# Minibinder substitutions against a Christiangramia ferredoxin subunit

The target is the nitrite reductase/ring-hydroxylating ferredoxin subunit from Christiangramia.

Target sequence: MNYGISLNKCKKFNLLEQLYYFRLNTIYMKKLLSLLTVYVLLTACSGSDDSFNNNPNLADLNFRFQVNLSLPEYNNLQFPGNAYATYNYGVKGVVIYNINNDQYVAFELSDPNHPPRSCSAMTLNGVIATCNCDDNSYNVITGQLSEGEGEYGMKPYRVEKSGNMLQVFN

Starting binder sequence: MEEALRALIKLDRFYKKKLAEAKEKTKGDDSEEAKAAIKDGKELIDQIEDHMHGLIKVMNAQNQ

The predicted pose of the binder on its target:
């Protein structure tokens, strides 16, 4: 009985079907985005003044989330000198650093000196956030560029602590 | 416009997750179908991020 061969054929067929659906979905989305671009260009006629007074790579997005320091995922944030990164908020993510258990700082993980890309969602190693597009590095204690070149520091966010809960927001 | 940017950010996260899943499922698979699927996913993410950047610039100009 070729049971093992039949099972492998079913797994391969399911994989091919998943890839086909994935490709169809991406093709439709590419077309929708292209149409959206044309629509925006055709309707972008008012309110456009060319003055930029902020970082062109980052936006002010309203968000608020809570961190429960009692949870195992955040346990290290209870200790001064530790940082924690999440990629579910902000433009590309948020890093939180514990100064002294009363004061915390938070910064945007999208490289402020790079257009937002997959590679510009900075990765955290200790207290250094590194952009994988151009190897710029930032100290997450201060948000300052520590290696590389650029005109901007990391965008700060607010952190408020109440008991074992942090409120992180823009 | 802020809501449009939030939607693009959600799409960016969604397709990055789907691309990571596709890469894992096709690990070691050199077929043309697997390569094409990965390429399509990367190109879509690039387009989403282009739109995010363009929208950020427009939003920052309007905040003047």
């Amino acid at each position: 009985m070729n049971y093992g061969i039949s099972l492998n054929k079913c797994k391969k067929f399911n994989l091919l079907e998943q890839l086909y659906y994935f490709r169809l979905n991406t093709i439709y989305m590419k077309k929708l985005l292209s149409l959206l671009t044309v629509y925006v260009l055709l309707t972008a006629c008012s309110g456009s003044d060319d003055s930029f007074n902020n970082n062109p790579n980052l936006a002010d997005l309203n968000f608020r989330f809570q961190v429960n320091l009692s949870l195992p995922e955040y346990n290290n944030l209870q200790f001064p000198g530790n940082a924690y990164a999440t990629y579910n908020y902000g433009v590309k993510g948020v890093v939180i650093y514990n100064i002294n258990n009363d004061q915390y700082v938070a910064f945007e993980l999208s490289d402020p000196n790079h257009p937002p890309r997959s590679c510009s969602a900075m990765t955290l190693n200790g207290v250094i956030a590194t952009c994988n597009c151009d190897d710029n590095s930032y100290n997450v204690i201060t948000g300052q560029l520590s290696e590389g070149e650029g005109e901007y520091g990391m965008k700060p966010y607010r952190v408020e602590k109440s008991g074992n809960m942090l409120q992180v927001f823009n | 416009m802020e809501e449009a940017l939030r939607a693009l950010i959600k799409l960016d996260r969604f397709y990055k997750k789907k691309l990571a899943e596709a890469k894992e499922k096709t690990k070691g698979d050199d077929s043309e179908e697997a390569k094409a699927a990965i390429k399509d996913g990367k190109e879509l993410i690039d387009q989403i991020e282009d739109h995010m950047h363009g929208l950020i610039k427009v939003m920052n100009a309007q905040n003047q």

All structures and effects on binding described here come from computation, not from experiment.

## The start of helix 1 and target L61 and N62

The first mutant changes E to H at position 2, in the binder's helix 1, and is predicted to impair binding. E2 rests against target L61 and hydrogen-bonds to the backbone of target N62. The mutant cannot be placed reliably on the target, so its contacts offer no explanation. E2 stays.

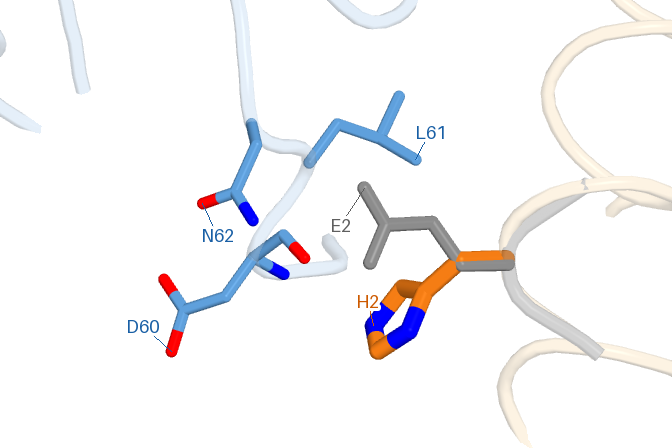
E to H at position 2, overlaid on the earlier design's pose near target D60, L61 and N62, with the old side chain gray, the new one orange and target residues blue. The close-ups each come from a single predicted structure, whose polar contacts are dashed; the text goes by what most predictions agree on, which may be fewer bonds.

R to Q at position 6, a turn along the helix, is predicted to improve binding. Both residues hydrogen-bond to the backbone of target N62, but glutamine leans on target L61 where arginine lies against N62, and binder E2 picks up the packing against N62. The shorter, neutral side chain may fit better beside the leucine. This mutant becomes the best design so far.

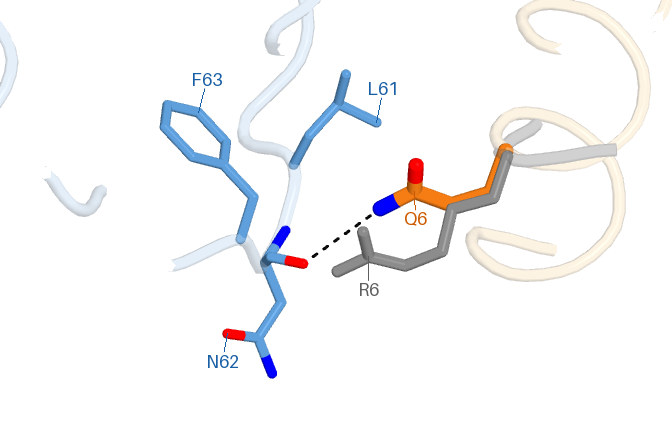
R to Q at position 6, with target L61, N62 and F63.

## Both binder helices along the target's helical stretch and loops

Combining Y to I at position 15, in helix 1, with N to R at position 60, in helix 2, makes the design much less likely to bind, by the model. Binder Y15 hydrogen-bonds to target N25 and lies against N25 and M29, while binder N60 bonds to the backbone of target N55 and L58. No trustworthy complex emerges for the mutant, and neither substitution can be blamed separately. Both are dropped.

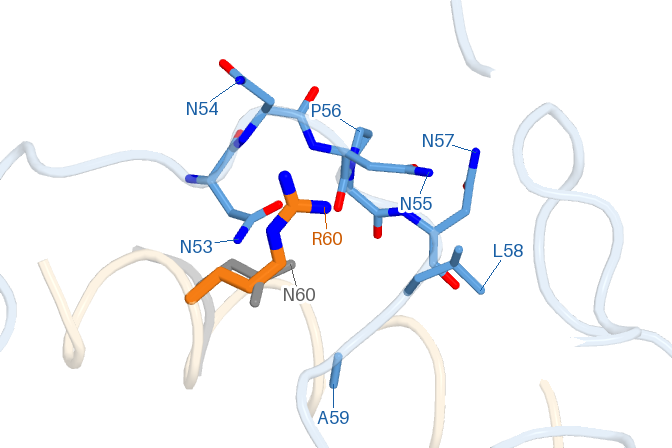
N to R at position 60, overlaid on the earlier design's pose beside target N53 through A59.

K to E at position 16, in helix 1, together with H to Q at position 51, in helix 2, is predicted to improve binding greatly. Binder K16 holds a positive charge close to target K92; glutamate removes that likely repulsion and keeps the hydrogen bond to target S118. Q51 retains histidine's hydrogen bonds to target T37 and the L33 backbone, and adds packing against T37.

Elsewhere, binder E49 loses a hydrogen bond to target S118 but gains a salt bridge to target R117, and binder R13 and I48 settle against target Y89 and L33, respectively. Charge relief and closer packing are both plausible causes, and their shares cannot be separated. Both substitutions join Q6 in the best design so far.

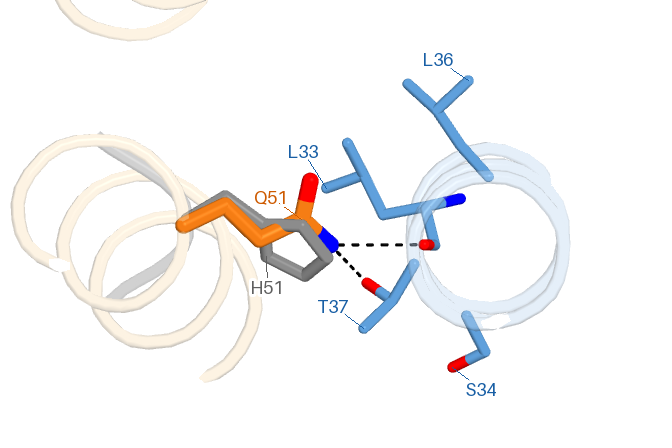
H to Q at position 51, with target L33, S34, L36 and T37.

With Y to V at position 15, predicted binding is about the same. The small valine gives up tyrosine's contacts with target N25 and only grazes target M29, which suggests that neither the ring nor its hydroxyl is essential. The best design so far keeps Y15.

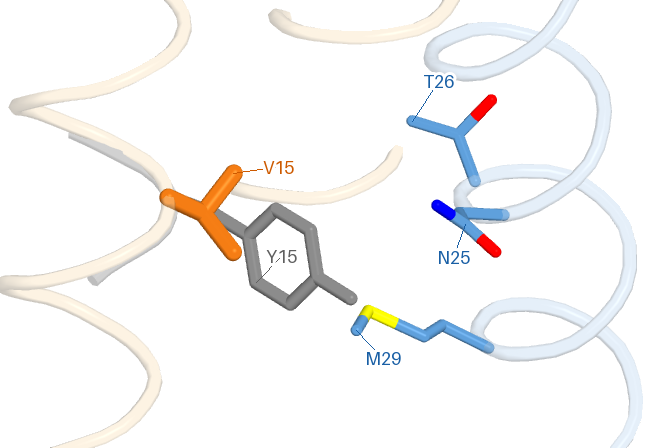
Y to V at position 15, with target N25, T26 and M29.

Changing Q to F at position 51 leaves the design about as likely to bind, by the model. Glutamine's hydrogen bonds disappear, the ring lies against target L33 and L36, and binder I48 loses contact with L33. Hydrophobic contact with the leucines may compensate for the lost polar bonds. Q51 is retained.

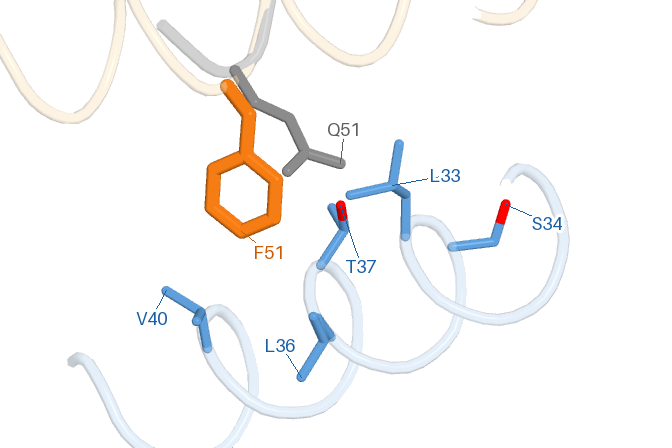
Q to F at position 51, with target L33, L36, T37 and V40.

L to E at position 11, in helix 1, has little predicted effect on binding. Glutamate touches target M29 as leucine does, presumably through the nonpolar part of its side chain. Binder Y15 shifts from target N25 to T26, another sign that its hydrogen bond may be dispensable. L11 stays.

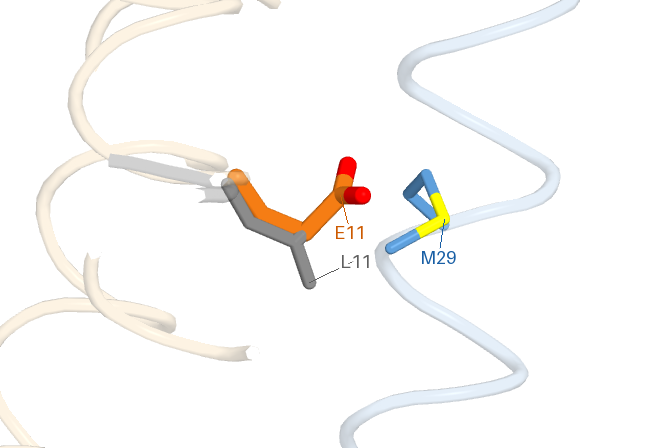
L to E at position 11, with target M29.

E to F at position 33, early in helix 2, is predicted neither to improve nor to impair binding. Glutamate only brushes target L16 and R23, whereas phenylalanine nestles among target L16, L19, Y20 and R23. The contacts do not explain why this added packing brings no gain. The substitution is not carried forward.

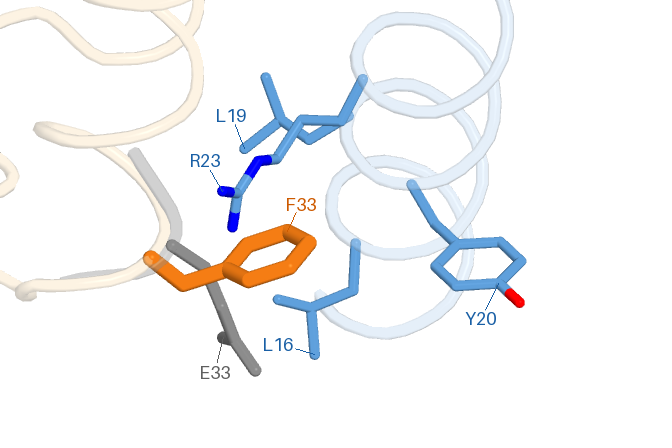
E to F at position 33, with target L16, L19, Y20 and R23.

## Helix 1, the target loops and positions off the interface

A mutant with R to Q at position 13 and Y to V at position 15, both in helix 1, is less likely to bind, by the model. R13 hydrogen-bonds to the backbone of target Y87, N88 and G90 and lies along N88 and Y89. Glutamine keeps only the bond to Y87. V15 again just skims target M29, and binder E49 loses its salt bridge to target R117.

Since the valine alone is neutral, position 13 is the probable cause. Arginine's length and hydrogen-bond donors seem suited to spanning this loop's backbone. Neither substitution is kept.

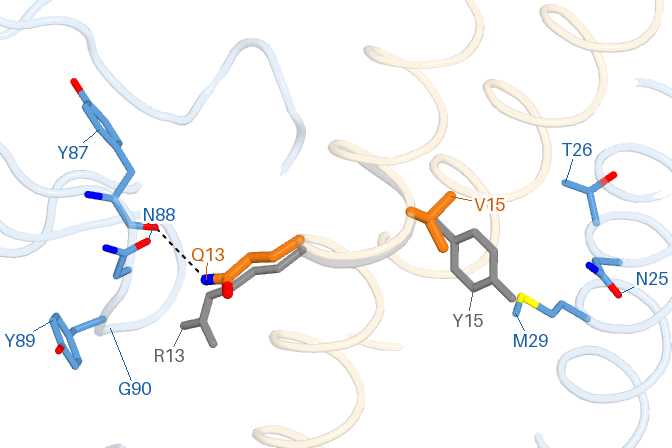
R to Q at position 13 and Y to V at position 15, with target N25, M29 and Y87 through G90.

L to I at position 5 plus I to F at position 9 is predicted to impair binding severely. Binder L5 and I9, a turn apart in helix 1, both press against target L61. Altered branching or a bulky ring could spoil that fit, but the mutant's placement is too uncertain to tell, and neither substitution is tested alone. L5 and I9 remain.

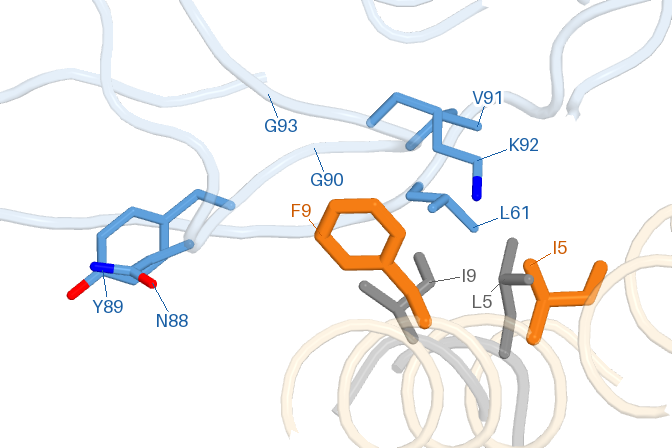
L to I at position 5 and I to F at position 9, with target L61 and N88 through G93.

Pairing F to K at position 14, in helix 1, with V to A at position 58, in helix 2, leaves predicted binding essentially unchanged. Neither position touches the target consistently before or after, which probably accounts for the tolerance. Binder Y15 again moves from target N25 to T26. The pair is not adopted.

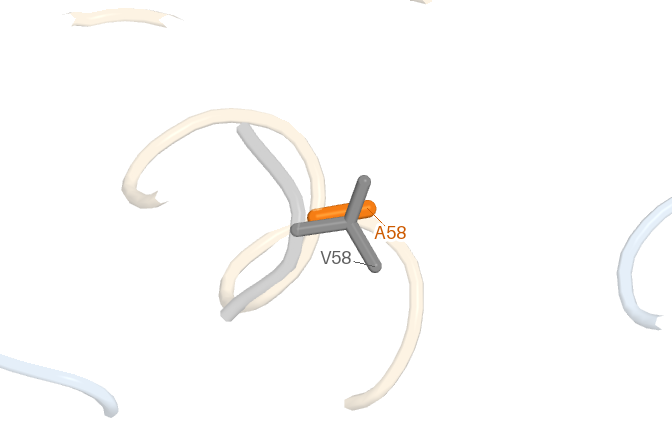
V to A at position 58, with no target residue near enough to draw.

After a change from L to W at position 5, the design is far less likely to bind, by the model. Tryptophan gives up leucine's contact with target L61, lying instead against target A59 and V91 and hydrogen-bonding to the A59 and D60 backbone. Binder E2 also leaves L61, and both E2 and Q6 lose their bonds to the backbone of target N62.

New contacts appear, including a salt bridge from binder E16 to target K92, but apparently do not compensate. The large ring seems to dislodge the start of helix 1 from target L61 and N62. L5 stays.

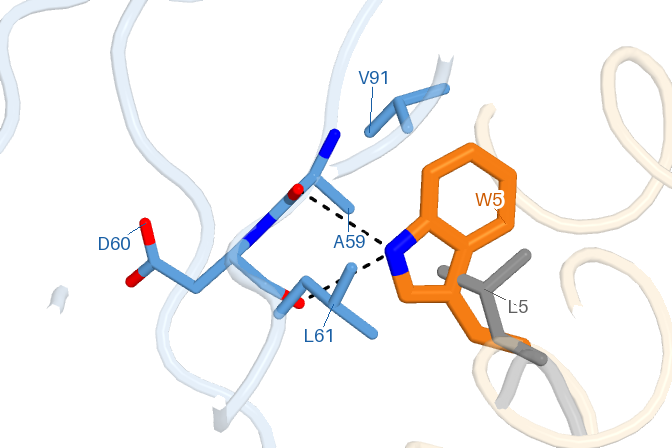
L to W at position 5, with target A59, D60, L61 and V91.

## Binder acids and the target's basic patches

E to Y at position 49 and A to I at position 61, both in helix 2, are together predicted to impair binding. E49 forms salt bridges with target K92 and R117. Tyrosine hydrogen-bonds to K92 and lies along target P116 through S118, but carries no charge, and binder D50 also loses its bridge to R117. A61 makes faint contact with target S48, while I61 has no consistent partner.

Lost charge pairing plausibly outweighs new packing by binder L55, I56 and M59, although position 49 is not isolated. The best design so far is unchanged.

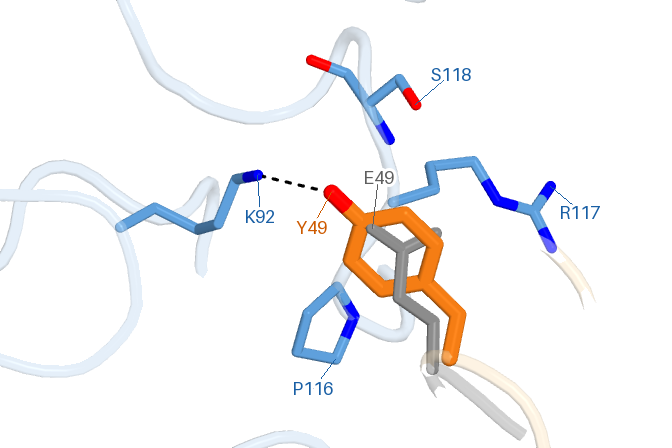
E to Y at position 49, with target K92, P116, R117 and S118.

The mutant with E to Y at position 16, in helix 1, and D to W at position 40, in helix 2, is much less likely to bind, by the model. Y16 rests on target S118 without glutamate's hydrogen bond. D40 forms salt bridges with target R23 and K30, whereas W40 merely lies against them. Binder E49 loses its bridge to target R117 as well. Removing acids beside basic residues is a likely cause, but either substitution could dominate. Both are discarded.

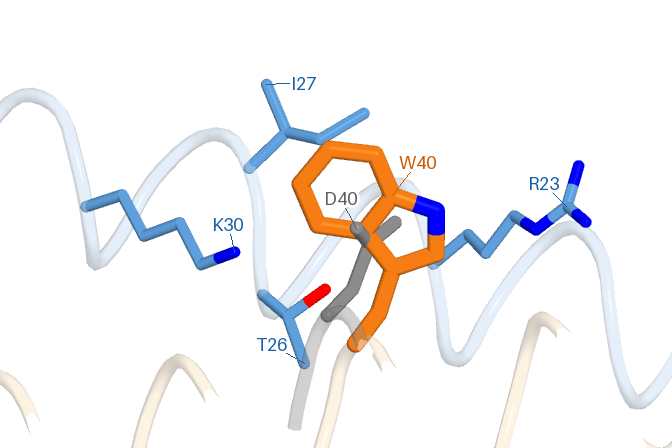
D to W at position 40, with target R23, T26, I27 and K30.

D to E at position 40 makes little difference to predicted binding. The longer acid keeps the salt bridge to target R23 and the hydrogen bond from its own backbone to target K30. The salt bridge to K30 goes, as does binder Q47's contact with that lysine. Negative charge may matter more here than exact geometry. D40 is retained.

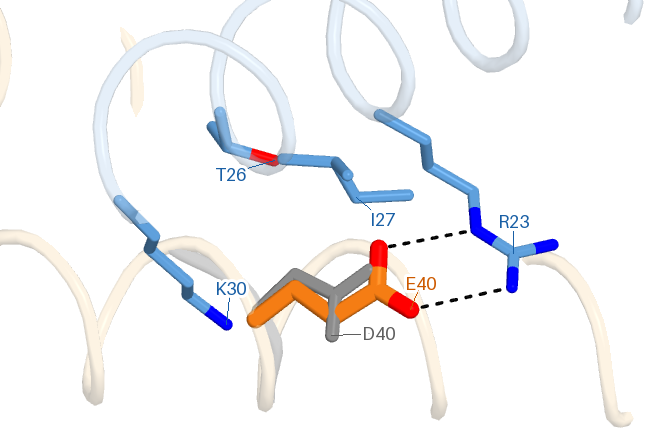
D to E at position 40, with target R23, T26, I27 and K30.

With E to D at position 16, in helix 1, and A to G at position 36, in helix 2, predicted binding holds about level. Aspartate preserves both the negative charge and the hydrogen bond to target S118. Glycine loses most of alanine's contact with target R23, seemingly at little cost. Neither is carried forward.

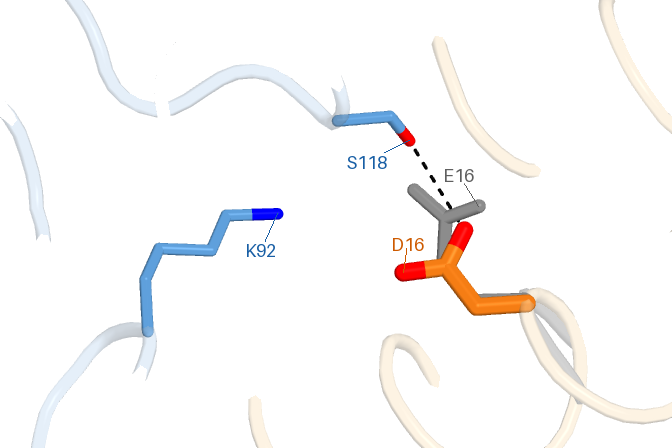
E to D at position 16, with target K92 and S118.

## The whole interface

The best design overall carries R to Q at position 6, K to E at position 16 and H to Q at position 51. It is far more likely to bind than the starting design, by the model, and its interface is predicted with confidence.

Final binder sequence: MEEALQALIKLDRFYEKKLAEAKEKTKGDDSEEAKAAIKDGKELIDQIEDQMHGLIKVMNAQNQ

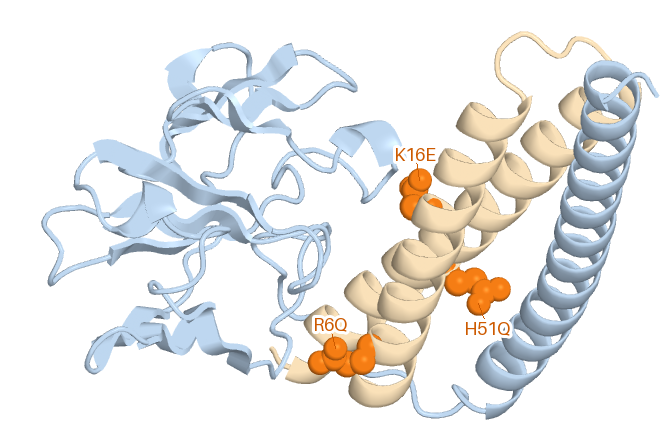
The whole final complex, with the target pale blue, the binder pale orange and the side chains that differ from the start as orange spheres.

On binder helix 1, the predictions favor aliphatic L5 and I9 against target L61, with E2 and Q6 bonding to the backbone of target N62. They also favor a long hydrogen-bond donor, R13, at the target loop from Y87 to G90.

Near the target's basic residues, the predictions favor binder acids: D or E at position 40 facing target R23 and K30, E49 and D50 at the patch formed by target K92 and R117, and E or D at position 16 beside target K92 and S118. The evidence for needing these charges comes from paired substitutions. Binder position 51 accepts glutamine or phenylalanine, and positions 11, 14, 33, 36 and 58 tolerate the replacements tried, as position 15 tolerates valine.

By the model, the things to avoid are histidine at position 2, bulky rings around target L61, a shorter side chain at position 13, positive charge beside target K92, and aromatics in place of the salt-bridging acids.